Q: The target is an HPr family phosphocarrier protein from Butyrivibrio: MKQVSVLLDSVEKIRSFVDIIEKSEADADLSQGSRHVDAKSLFGALSIVSNSPARLRIYGDEDATNALIKEIEQFMVV

The starting design is a 72-residue minibinder: SMYLYVRGLFNFVRDHIRELLDNGKITRDEFDEYMDKLRELRRELTDEGAAQAVYDKLEKFFIDVVEKVRAR

Here is the predicted structure of the unmutated complex.
Amino acid sequence: MKQVSVLLDSVEKIRSFVDIIEKSEADADLSQGSRHVDAKSLFGALSIVSNSPARLRIYGDEDATNALIKEIEQFMVV
Amino acid sequence: SMYLYVRGLFNFVRDHIRELLDNGKITRDEFDEYMDKLRELRRELTDEGAAQAVYDKLEKFFIDVVEKVRAR
């Protein structure tokens, strides 16, 4: 399991992000505060959209998790 | 099935709108208006054949709610 922070502060970013996650073999979830949603769920991710970062957890082997991280780098924050 | 998936989405959207009210993100008037609209959409979900069209409308509705709340 790997963890990164992502900033999903528009519906356009959410749509692009979920599209990438849905196509991945890896499972992933998003959390923010007490909210915890499936990252492959458009409605779940829409409920997270904010000006604050969310935590993305990626489940899978090393190769799958690293590949997904590269695809979502545009959304990542420090 | 698509019908059951969309039916579950109505519960999810309802619960999120309730959360918005409880957290002070929307007013009671806005909550009532959103719930009325959600109820109208739910009536359209009559069978499997209606599921995709209702999904599209529900997606647009929820996006509008999320964008309005963000704009504050």

A: All structures and binding outcomes here come from computation, not from measurement.

Q: What happens with Glu59Arg and Phe62Leu in the binder's third helix? Glu59 forms a salt bridge with target Arg15 and touches Leu42 and Phe43, while binder Phe62 rests against target Phe43 and Leu46.

A: This design is predicted to bind much more weakly, so the starting design remains the parent sequence, the one to build on. No reliable binding arrangement emerges. Arginine may repel target Arg15, and leucine offers less nonpolar surface, but their effects cannot be separated here.

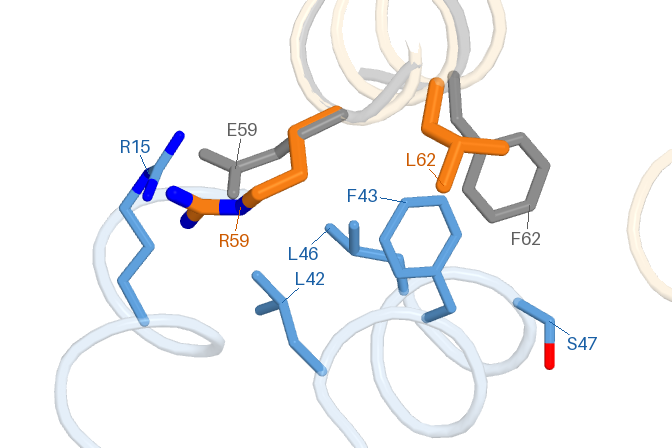
Glu59Arg and Phe62Leu are overlaid on the earlier pose, with old side chains gray, new ones orange, and target residues, including Arg15, Phe43 and Leu46, blue. Only one of the repeated predictions is pictured each time, with dashes for its possible hydrogen bonds; the description keeps to bonds found in a majority of the models.

Q: How about Phe12Leu with Arg70Tyr? Phe12, in the binder's first helix, touches target Phe43, Gly44 and Ser47. Arg70, in its third, touches target Asp9 and Val49 and hydrogen-bonds to Asn51 and the Asp9 backbone.

A: The pair is predicted to be harmful and is dropped. Leu12 reaches only target Phe43. Tyr70 switches to the backbone of target Val49 and Ser50, and binder Glu59 loses its salt bridge. Either the reduced packing or the rearranged loop contacts could be responsible.

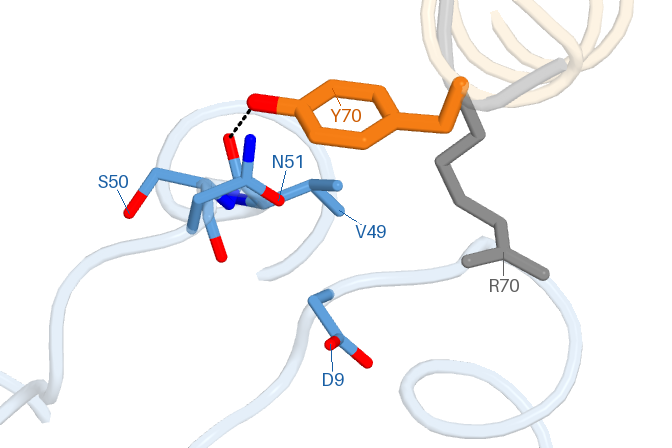
Arg70Tyr is shown near target Asp9, Val49, Ser50 and Asn51, with the old binder overlaid on the new pose.

Q: What about Phe62Leu alone, replacing the ring that lies against target Phe43 and Leu46?

A: It is predicted to bind more weakly, so the parent sequence stands. Leucine touches the same residues, which suggests that a broad aromatic ring covers this nonpolar patch better than a smaller, branched side chain.

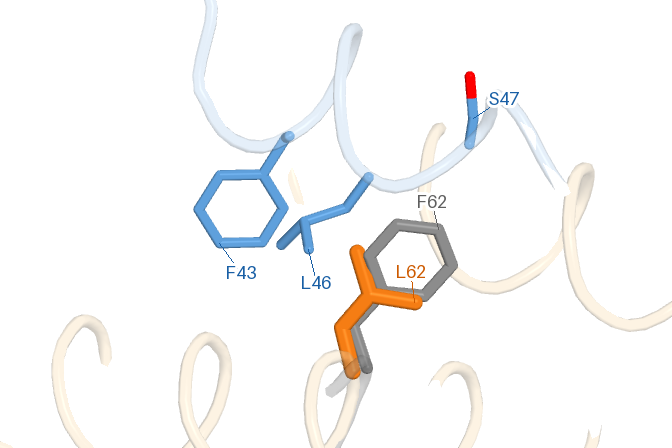
Phe62Leu appears beside target Phe43, Leu46 and Ser47.

Q: And Asp29Glu, in the binder's second helix, where aspartate has no lasting target contact?

A: The mutation is predicted to be harmless, but brings no gain and is not kept. Glutamate makes no steady contact either, and preserving the charge away from the interface probably changes little.

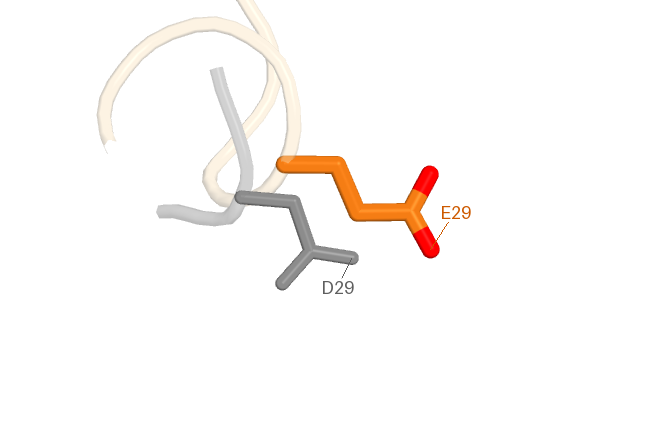
Asp29Glu is shown with no target residue near enough to draw.

Q: What do Leu58Met and Arg70Asp do? Leu58, in the binder's third helix, touches target Phe43, and Arg70 reaches the target's loop residues Asp9, Val49 and Asn51.

A: They are predicted to be very harmful, and neither is retained. Met58 still meets target Phe43, but Asp70 loses the hydrogen bonds and only grazes target Val49. A short, acidic side chain may be poorly suited near target Asp9, though methionine could also contribute.

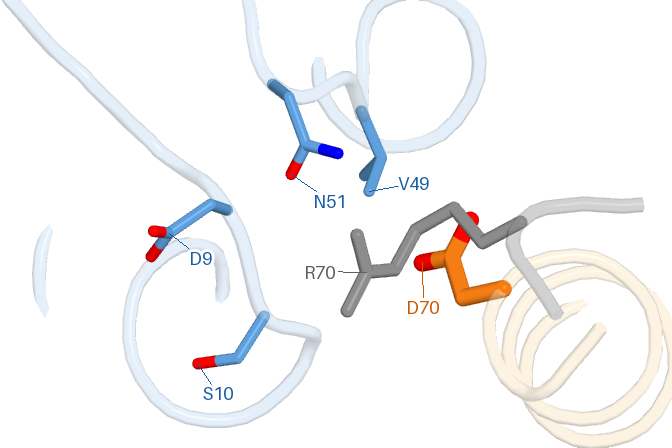
Arg70Asp is drawn with target Asp9, Ser10, Val49 and Asn51.

Q: How does Phe12Val with His16Asn fare? In the binder's first helix, Phe12 covers target Phe43, Gly44 and Ser47, while His16 hydrogen-bonds to target Arg35 and touches Ser47.

A: This design is predicted to bind much more weakly and is set aside. Asn16 preserves histidine's contacts, whereas Val12 has no steady hold on the target. Losing the ring is a plausible cause, although neither mutation is tested alone.

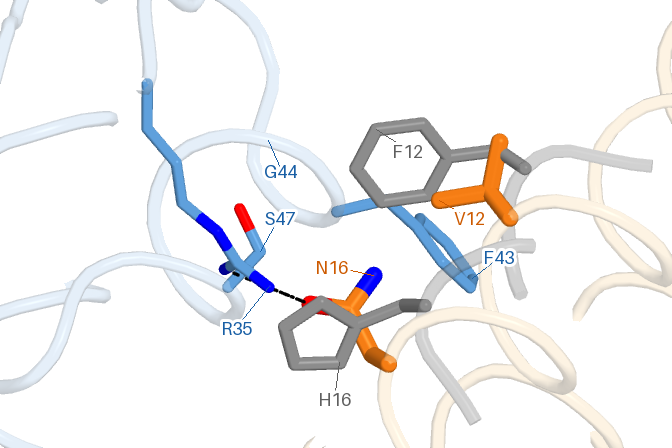
Phe12Val and His16Asn are shown with target Arg35, Phe43, Gly44 and Ser47.

Q: What about Tyr5Glu with Phe62Tyr? Tyr5, in the binder's first helix, has no steady target contact, and Phe62 meets target Phe43 and Leu46.

A: The design is predicted to bind more tightly and becomes the parent sequence. Tyr62 keeps the ring's contacts and adds target Ser47, while Glu5 stays off the interface. Binder Glu67 gains a hydrogen bond to the backbone of target Val11, and Arg70 loses its bond to target Asn51. A ring with a polar tip may suit this border between nonpolar and polar surface, but the credit belongs to the pair.

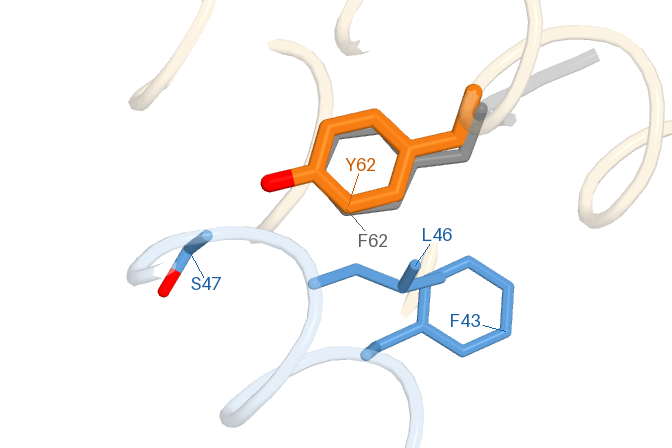
Phe62Tyr appears beside target Phe43, Leu46 and Ser47.

Q: What follows from Tyr55Pro and Leu58Val, at two third-helix positions that touch target Phe43?

A: Together they are predicted to be very harmful and are discarded. The binder can no longer be placed with confidence. Proline lacks the backbone hydrogen that helices use, and valine is a poorer helix former than leucine, so the helix itself may suffer.

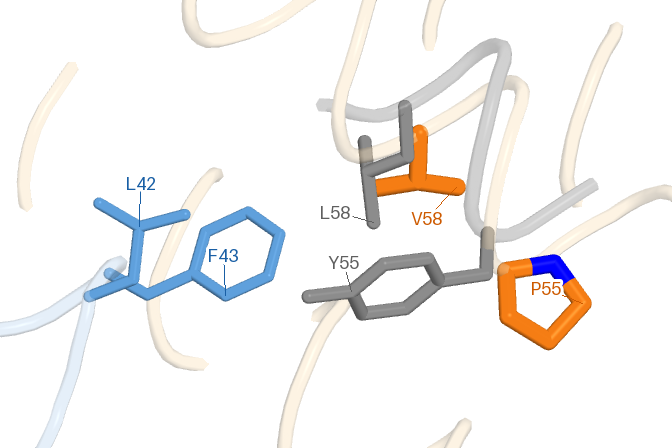
Tyr55Pro and Leu58Val are drawn with target Leu42 and Phe43.

Q: And Glu59Thr? The glutamate pairs with target Arg15 and lies against Leu42 and Phe43.

A: It is predicted to be harmless, with no advantage, so the parent sequence keeps Glu59. Thr59 touches only target Phe43, and binder Arg70 lets go of target Asp9. The salt bridge therefore seems dispensable, perhaps because water competes for those charges.

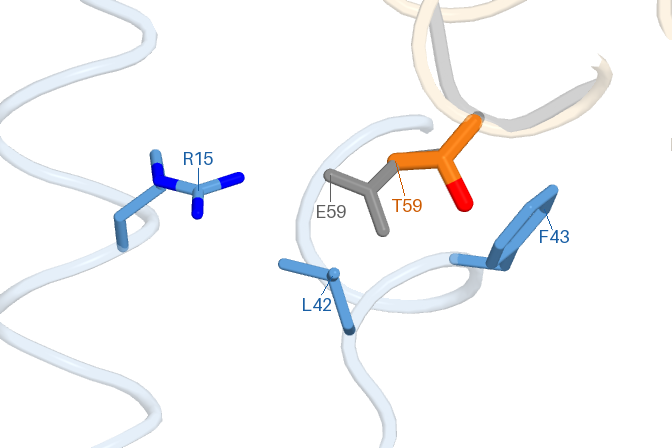
Glu59Thr is shown near target Arg15, Leu42 and Phe43.

Q: What about Leu9Ala with Phe12Leu in the first helix? Both original residues touch target Phe43, and Phe12 also meets target Ser47.

A: This design is predicted to bind more weakly and is not kept. Both replacements still reach target Phe43, but position 12 loses target Ser47, and binder Glu67 loses its hydrogen bond. Smaller side chains probably enclose the target's ring less fully.

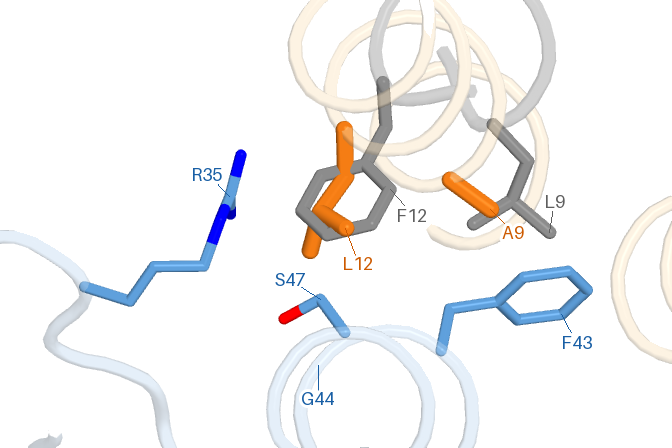
Leu9Ala and Phe12Leu appear with target Arg35, Phe43, Gly44 and Ser47.

Q: How do Leu58Arg and Glu59Tyr fare? Leu58 touches target Phe43, and Glu59 contacts target Arg15, Leu42 and Phe43.

A: They are predicted to be very harmful, leaving the parent sequence unchanged. There is no trustworthy pose to read contacts from. Burying arginine's charge beside target Phe43 could be costly, as could tyrosine's bulk.

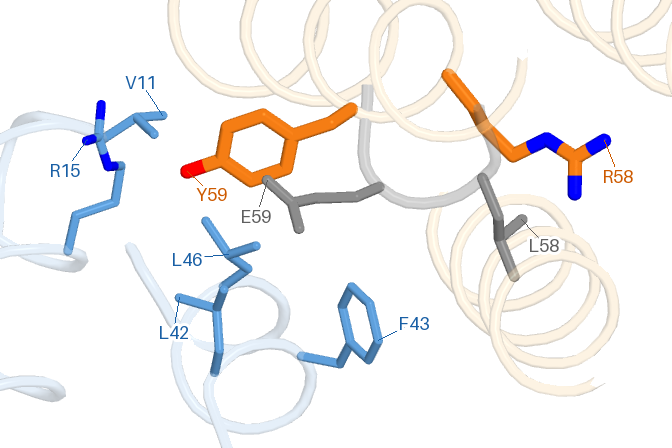
Leu58Arg and Glu59Tyr are drawn among target Val11, Arg15, Leu42, Phe43 and Leu46.

Q: What if those same neighbors of target Phe43 change through Leu58Trp and Glu59Gln?

A: The design is predicted to bind much more weakly and is dropped. Both still touch target Phe43, and Gln59 keeps target Leu42 without the salt bridge. Binder Arg70 regains its bond to target Asn51, while Glu67 loses its bond to target Val11. Since Glu59Thr gives up the salt bridge harmlessly, crowding by tryptophan is the likelier explanation, though unproven.

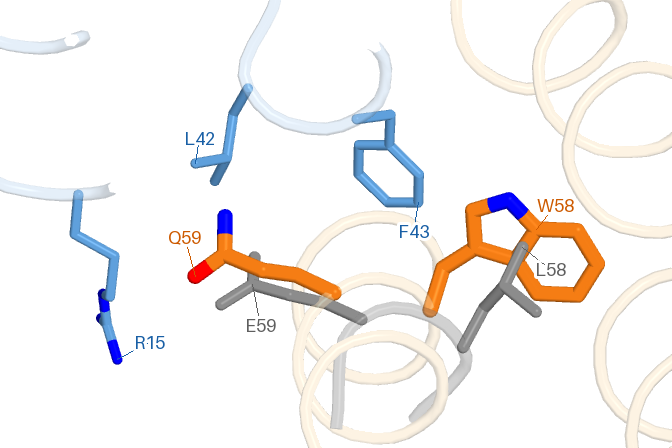
Leu58Trp and Glu59Gln are shown with target Arg15, Leu42 and Phe43.

Q: What about His16Gln with Arg70Lys? In the parent sequence, His16 touches target Ser47, and Arg70 lies against target Asp9 and bonds to its backbone.

A: The pair is predicted to be harmful and is not carried forward. Gln16 keeps its contact, while Lys70 shifts to touch target Val49 and hydrogen-bond to Asn51. Binder Phe12 loses target Ser47, and binder Glu67 loses its hydrogen bond, so the cost may lie in small shifts across the interface.

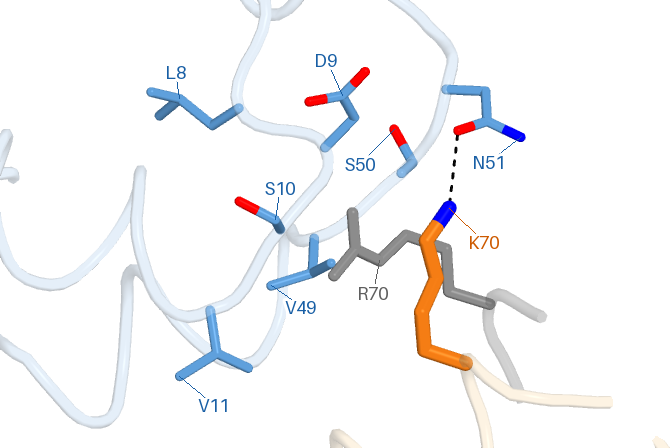
Arg70Lys appears near target Asp9, Val11, Val49 and Asn51.

Q: And Ile63Val with Arg70Leu? Ile63, in the binder's third helix, touches target Val11 and Leu46, while Arg70 holds target Asp9.

A: These mutations are predicted to be helpful, and both enter the parent sequence. Val63 keeps isoleucine's partners, and Leu70 rests against target Ser50. The backbone hydrogen bonds to target Asp9 and Val11 disappear, so the contacts do not readily explain the gain. Leucine may cost less to immobilize and remove from water than arginine, but its effect is not isolated.

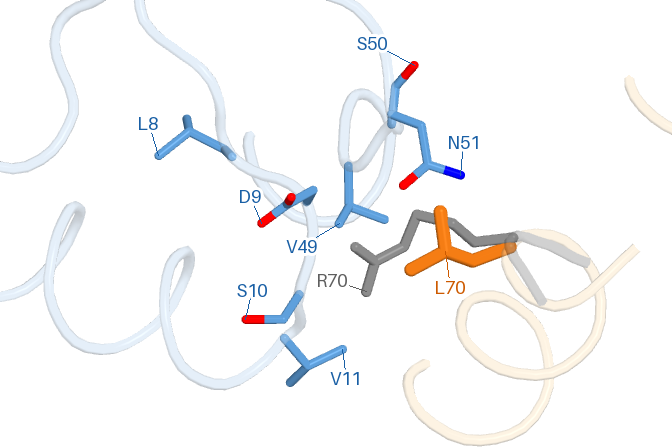
Arg70Leu is drawn near target Asp9, Val49, Ser50 and Asn51.

Q: What does Val66Leu do in the third helix, where valine touches target Val49?

A: This design is predicted to bind more tightly and takes over as the parent sequence. Leu66 spans target Leu46 and Val49, and binder Leu70 now touches that valine too. The longer side chain probably fills a nonpolar gap, and leucine also favors a helix.

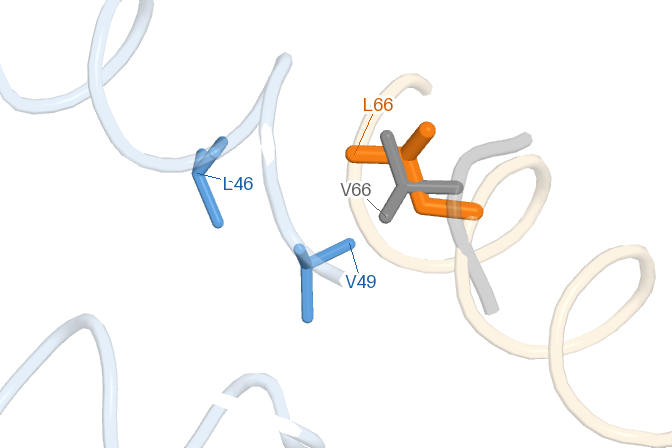
Val66Leu is shown beside target Leu46 and Val49.

Q: How about Leu9Phe with Val63Leu? Leu9 meets target Phe43, and Val63 meets target Val11 and Leu46.

A: The combination is predicted to be very harmful and is rejected. No dependable pose results. Both side chains grow, so overfilling a snug interface is plausible, but either could be the cause.

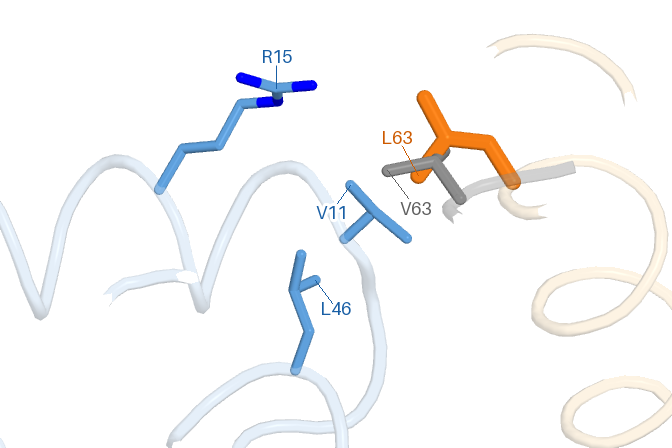
Val63Leu appears with target Val11, Arg15 and Leu46.

Q: What about Glu67Gly, where the third-helix glutamate rests against target Val11?

A: The design is predicted to bind much more weakly, so Glu67 stays. Glycine makes no lasting target contact. Removing the side chain probably leaves target Val11 less covered, and glycine's flexibility may also loosen the helix.

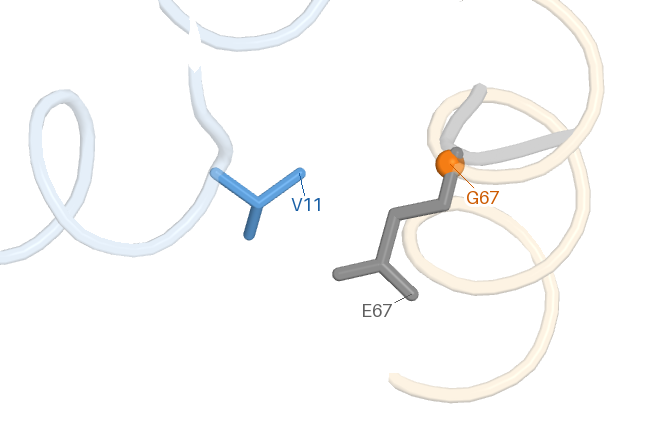
Glu67Gly is drawn beside target Val11.

Q: And Leu9His with Val13Ala, at two first-helix positions that touch target Phe43?

A: They are predicted to be very harmful and are not adopted. His9 still meets target Phe43, but Ala13 falls out of contact. Binder His16 also loses its packing against target Arg35, and Leu70 loses target Ser50. A more polar, less complete pocket around the target's ring is a likely reason.

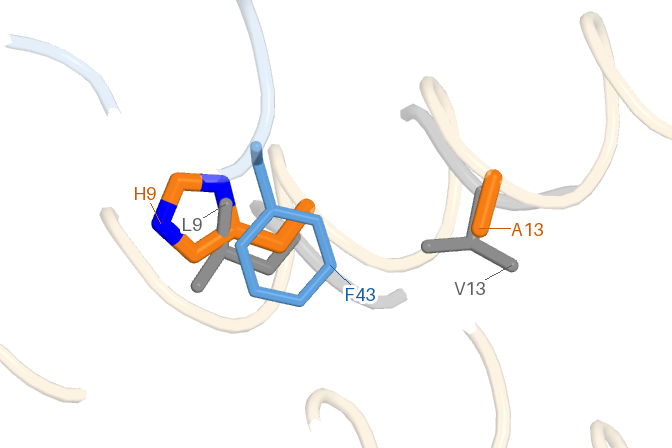
Leu9His and Val13Ala are shown with target Phe43.

Q: Which design comes out best overall?

A: The one carrying Tyr5Glu, Phe62Tyr, Ile63Val, Val66Leu and Arg70Leu, which is predicted to bind much more tightly than the start. Its sequence is: SMYLEVRGLFNFVRDHIRELLDNGKITRDEFDEYMDKLRELRRELTDEGAAQAVYDKLEKFYVDVLEKVLAR

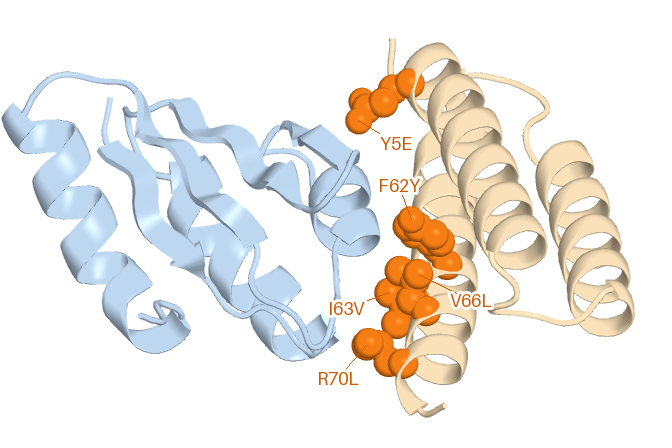
The whole final complex shows the target in pale blue, the binder in pale orange, and side chains that differ from the start as orange spheres.

Q: What does this target want from a binder?

A: The predictions favor a close-fitting, largely nonpolar pocket around target Phe43, built from binder Leu9, Phe12, Val13, Tyr55, Leu58 and Tyr62. An aromatic ring is preferred at position 62, and probably at 12. Further along the third helix, they favor Leu66 across target Leu46 and Val49, Glu67 against target Val11, and Val63 together with Leu70.

Charge pairing has less support: the salt bridge from binder Glu59 to target Arg15 appears optional, and the one from binder Glu19 to target Arg35 is present but untested. The predictions argue against glycine at 67 and, from paired mutations only, against shrinking or overfilling the pocket, polar or charged residues at 9 and 58, proline at 55, arginine at 59 and aspartate at 70.